Designing a minibinder against a Bacillota NTP pyrophosphohydrolase

How does a small protein grip a surface crowded with charged side chains that water already solvates well? This site on an NTP pyrophosphohydrolase from Bacillota poses that problem, with many glutamates and a few basic residues lying among nonpolar groups. All structures and binding effects described here are computed, and none is measured.

Target sequence: MKSFGERNYDLNYWKRTGAYAVIQNDHRQFLCVEDIDGNLFLVGGGVEEKESPELALLRESIEETGHEIQIVEVIGKAERHWVSEKYPKDSQHNIGILYVCELLEKVAEPIEKETMRWVEFNYLEKHLFHEHHLYLIKQYLNIA

Starting minibinder, 89 residues: GAQEKIAEYERMNEEADKYGAERNEEALTDLKVAVLEHAVTVMKALIAAEGGDPDEIADLKRMRRILRETLVKIMLNLRAIRGPKPFRH

The binder meets the target with its second and third helices and its C-terminal loop. Each variant carries one binder mutation and is compared with the parent sequence, meaning the best design so far.

V40F, in helix 2, gives a better predicted binder. Valine only grazes the target's L55 and L58, whereas phenylalanine rests against both and reaches E54 on the same helix. The larger nonpolar side chain probably fills space that valine leaves open, outweighing losses elsewhere, including the salt bridge from binder R82 to target E48. V40F joins the parent sequence.

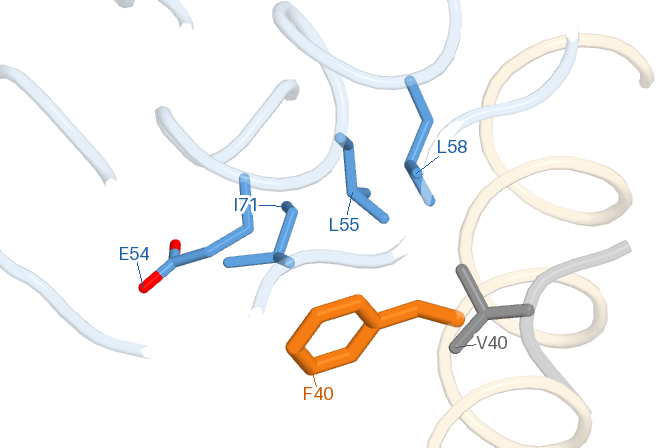
V40F with target E54, L55, L58 and I71, showing the old side chain in gray, the new one in orange and target residues in blue. Dashes in these pictures mark polar contacts in a single prediction; the text follows the consensus of the predictions, so the two can differ.

L36V, one turn earlier, makes a far poorer predicted binder. Leucine lies against target E51, L55 and R59, but with valine the binder cannot be placed reliably, so there are no new contacts to read. Valine's shorter reach and lower helix propensity may both contribute.

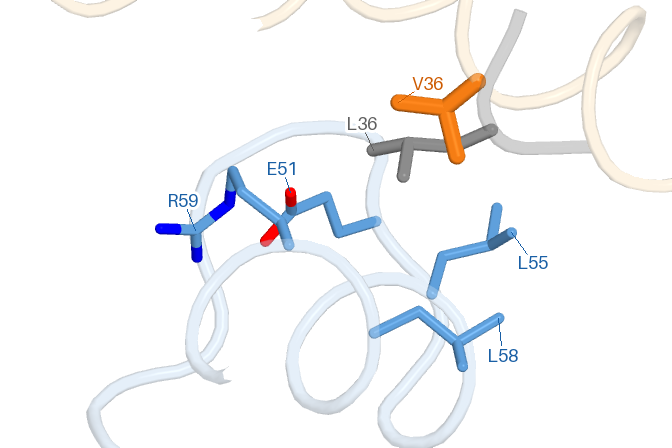
L36V with target E51, L55, L58 and R59.

R64Q, in helix 3, yields a comparable predicted binder. Glutamine still touches target E68 but cannot keep arginine's salt bridge to it. That ion pair seems to add little, as is common when water competes for both charges. Like other ties, this mutation is not carried forward.

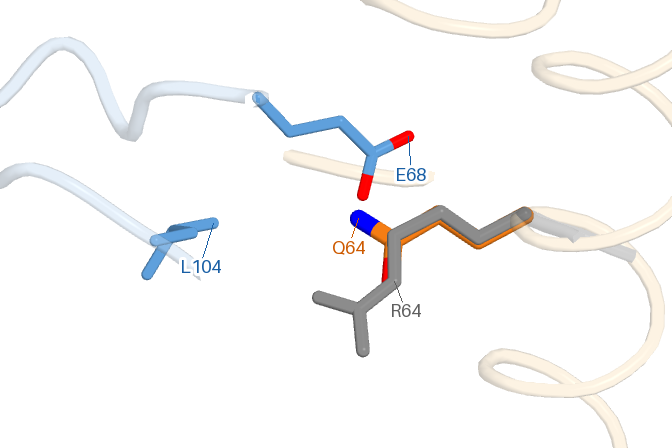
R64Q beside target E68 and L104.

The L36W variant is a much poorer predicted binder. Tryptophan gives up leucine's contacts with target E51 and R59, hydrogen-bonds to S52 and covers E54, L55 and L58, exactly the residues that binder F40 now loses. The bulky ring apparently displaces its neighbor. With both smaller and larger replacements faring badly, leucine looks well sized for this space.

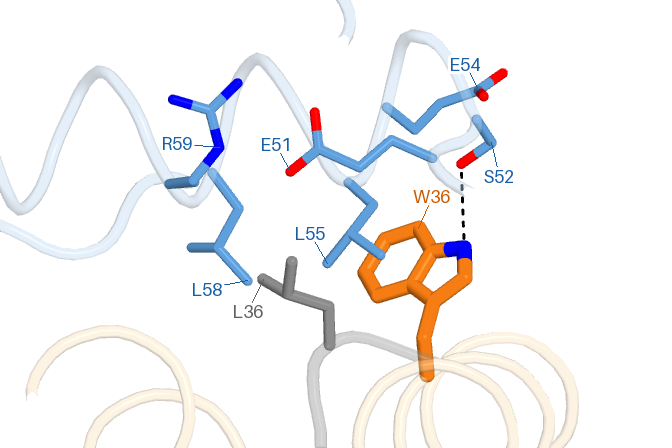
L36W with target E51, S52, E54, L55, L58 and R59.

With L76Q, in helix 3, predicted binding is about the same. Glutamine leans on target I111 as leucine does, and binder R79 now touches it too. This position appears not to require a fully nonpolar side chain.

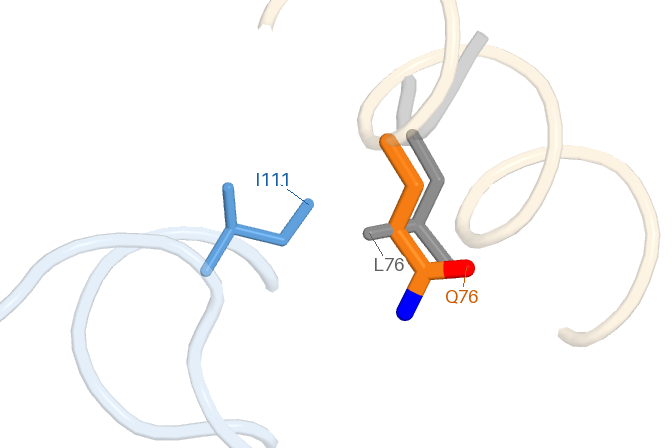
L76Q beside target I111.

D30N, in helix 2, produces a similar predicted binder. Aspartate's salt bridge to target K50 becomes a hydrogen bond from asparagine, suggesting that a neutral polar partner serves this lysine about equally well.

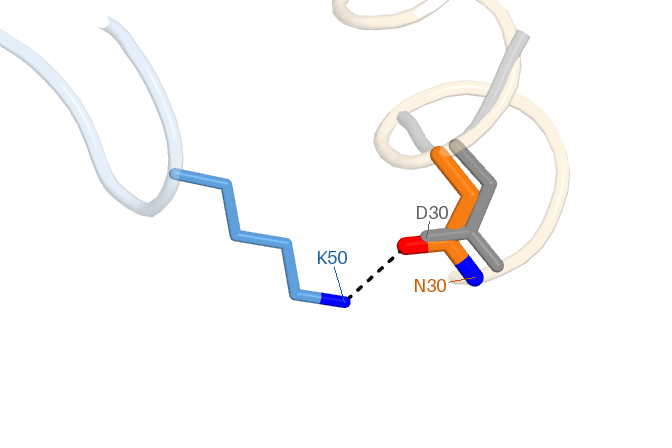
D30N beside target K50.

M75Y, in helix 3, leaves predicted binding essentially level. Methionine contacts target R59, E63 and I111; tyrosine loses R59 but adds a hydrogen bond to E112. Contacts also come and go elsewhere on the binder's helices, so gains and losses may cancel.

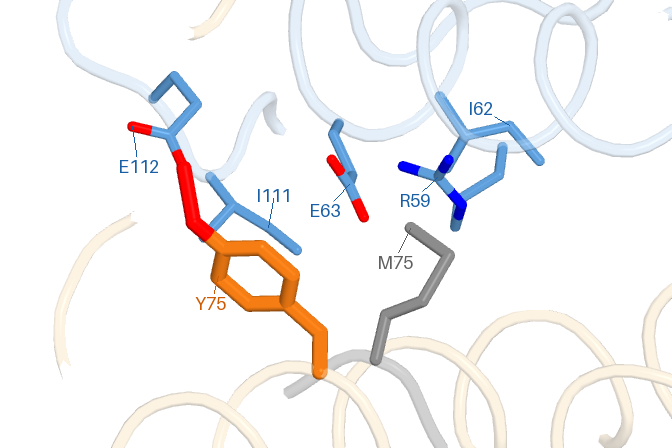
M75Y with target R59, I62, E63, I111 and E112.

The E37S variant, altered in helix 2, is an equivalent predicted binder. Glutamate and serine each only brush target L55, so shortening the side chain and removing its charge probably sacrifices little.

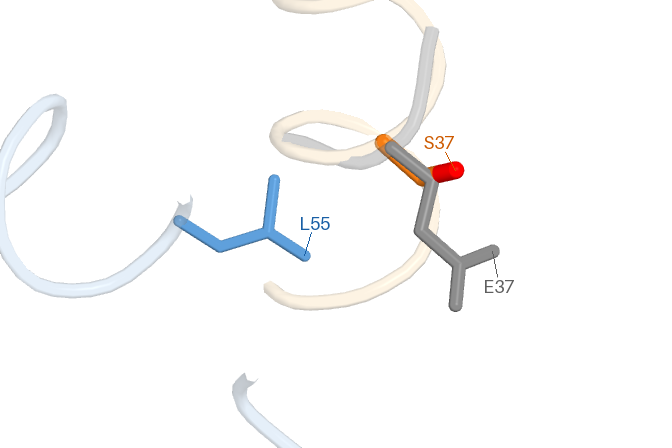
E37S beside target L55.

R79W, in helix 3, results in a poorer predicted binder. Arginine forms a salt bridge with target E112, while tryptophan merely lies against it. Covering a carboxylate without supplying a countercharge is a likely cost, and the parent sequence keeps arginine.

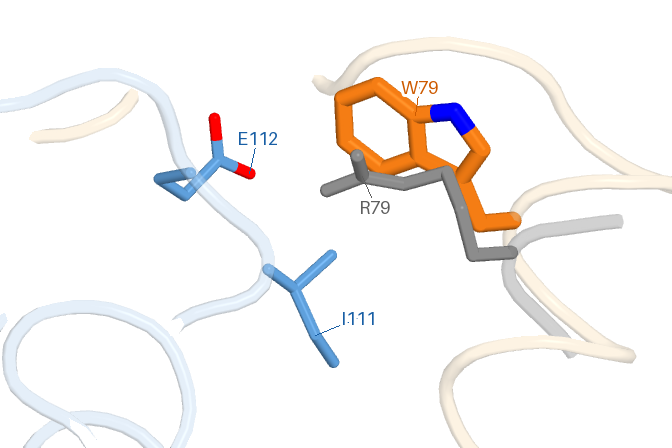
R79W with target I111 and E112.

M75L makes a better predicted binder. Leucine retains methionine's contacts with target R59 and I111 and trades the charged E63 for the nonpolar I62, which tyrosine does not engage either. A compact, branched hydrocarbon plausibly suits the space between these isoleucines. Accompanying shifts, such as a new salt bridge from binder R68 to target E105, may also help. The parent sequence now carries V40F and M75L.

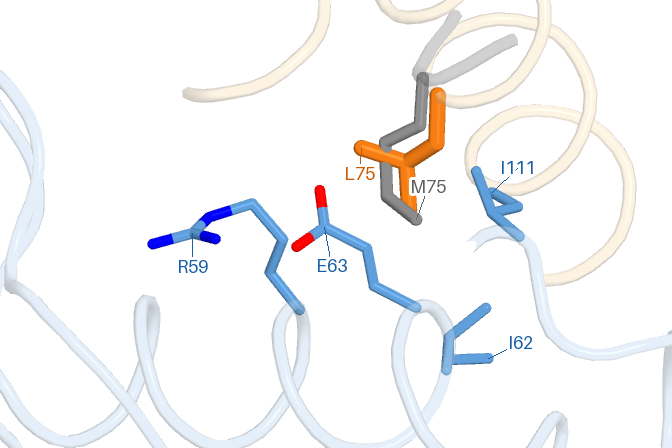
M75L with target R59, I62, E63 and I111.

I47Q, in helix 2, gives a predicted binder on a par with the parent sequence. Glutamine preserves isoleucine's contact with target Q70 and adds hydrogen bonds to that residue and the backbone of I71. New hydrogen bonds often just replace those made with water, which could explain the lack of gain.

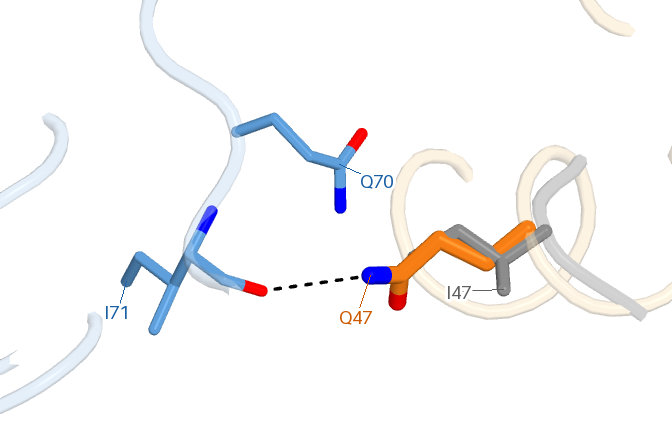
I47Q beside target Q70 and I71.

The R68Y variant, changed in helix 3, is a better predicted binder. Arginine touches the target's E68 and V107 and pairs with its E105. Tyrosine gives up that salt bridge, keeps the other contacts, reaches target I62 and hydrogen-bonds to target E68. Its mixed chemistry seems to match the spot, offering a ring to the nonpolar residues and a hydroxyl to the carboxylate. R68Y is carried forward with V40F and M75L.

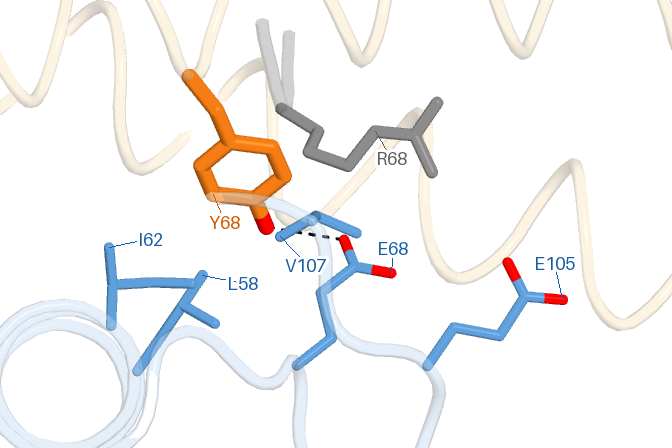
R68Y with target L58, I62, E68, E105 and V107.

F87S, in the C-terminal loop, has little effect on predicted binding. Phenylalanine sits against target W82, whereas serine only skims the target's K86 and Y87. Either the aromatic contact is worth little, or new contacts from binder R79 to target E63 and I111 compensate.

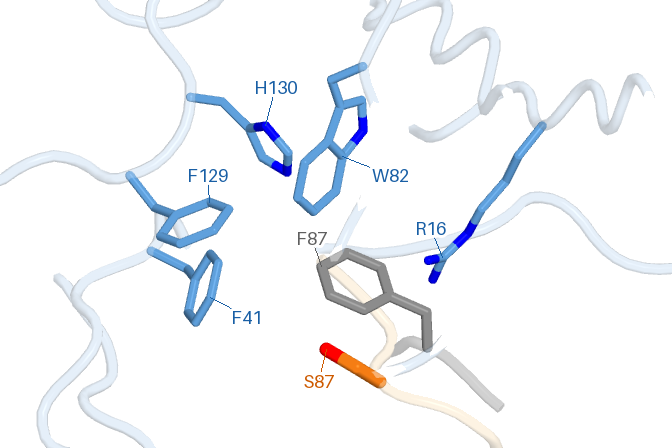
F87S with target R16, F41, W82, F129 and H130.

F40I yields a far poorer predicted binder. Phenylalanine's hold on target L55 and L58 disappears, and isoleucine finds no consistent partner. Farther along the helix, binder D30 and K32 lose their salt bridges to target K50 and E48, respectively. Like valine, isoleucine branches close to the backbone and probably lacks the ring's reach, so hydrophobicity alone seems insufficient. F40 stays.

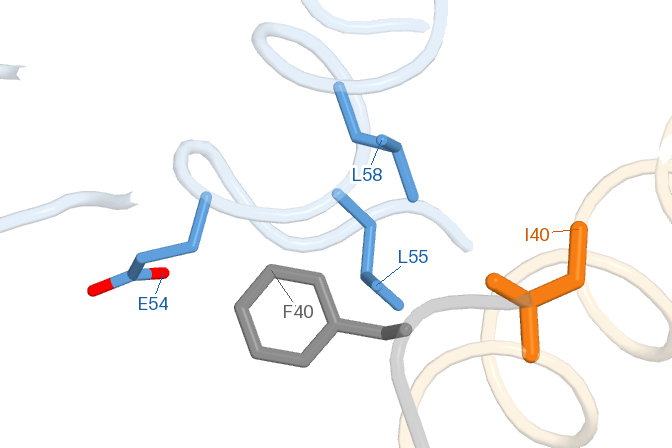
F40I with target E54, L55 and L58.

F87V produces a comparable predicted binder. Valine loses the contact with target W82 and hardly reaches target K86, while binder R79 again picks up target E63 and I111. Together with the serine variant, this suggests that the loop's ring is dispensable.

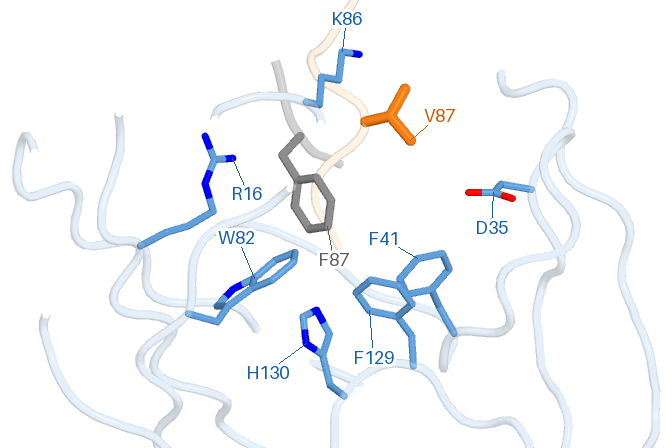
F87V with target R16, D35, F41, W82, K86, F129 and H130.

With P86E, in the same loop, the design is a similar predicted binder. A backbone hydrogen bond to target Y87 gives way to glutamate resting against that residue, and binder F87 now touches it as well. Proline's rigidity appears unnecessary here, and the parent sequence is unchanged.

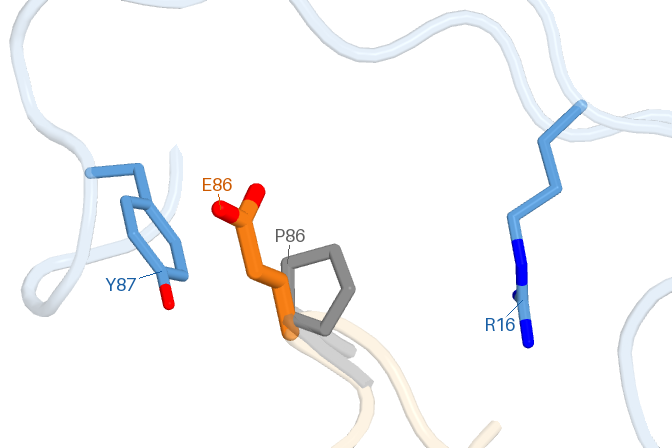
P86E beside target R16 and Y87.

The best design in the series combines V40F, M75L and R68Y. It is a far better predicted binder than the start, and its interface is modelled with confidence.

Final sequence: GAQEKIAEYERMNEEADKYGAERNEEALTDLKVAVLEHAFTVMKALIAAEGGDPDEIADLKRMRRILYETLVKILLNLRAIRGPKPFRH

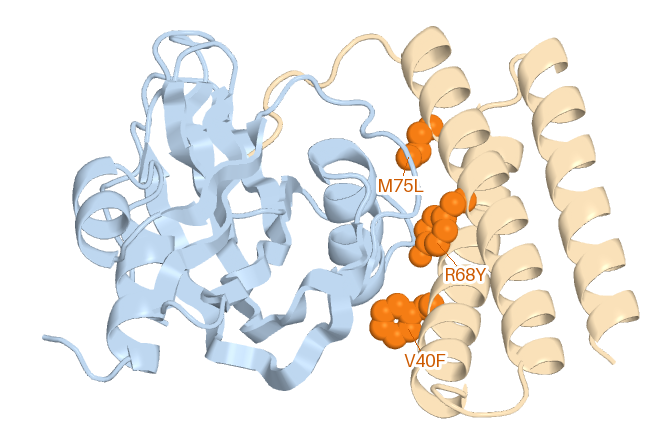
The final complex, with the target in pale blue, the binder in pale orange and the side chains changed by V40F, M75L and R68Y as orange spheres.

Against this target, the predictions favor closely fitted nonpolar side chains surrounded by polar partners. On binder helix 2, that means leucine at 36 and phenylalanine at 40, sharing target L55 and L58. On helix 3, it means tyrosine at 68 against target I62, E68 and V107, leucine at 75 against target R59 and I111, and arginine at 79 opposite target E112. Binder L75 no longer contacts target I62 in the final model, so the reason for its advantage remains tentative.

Binder K32, K85 and R88 also pair with target glutamates, and binder H89 hydrogen-bonds to target Y20, G44, E114 and H130, although no variant tests their importance. Binder positions 30, 37, 47, 64, 76, 86 and 87 tolerate the replacements tried, and extra hydrogen bonds alone bring no clear predicted gain. The predictions argue against shrinking or greatly enlarging residue 36, placing a beta-branched side chain at 40, or exchanging the positive charge at 79 for a bulky aromatic ring.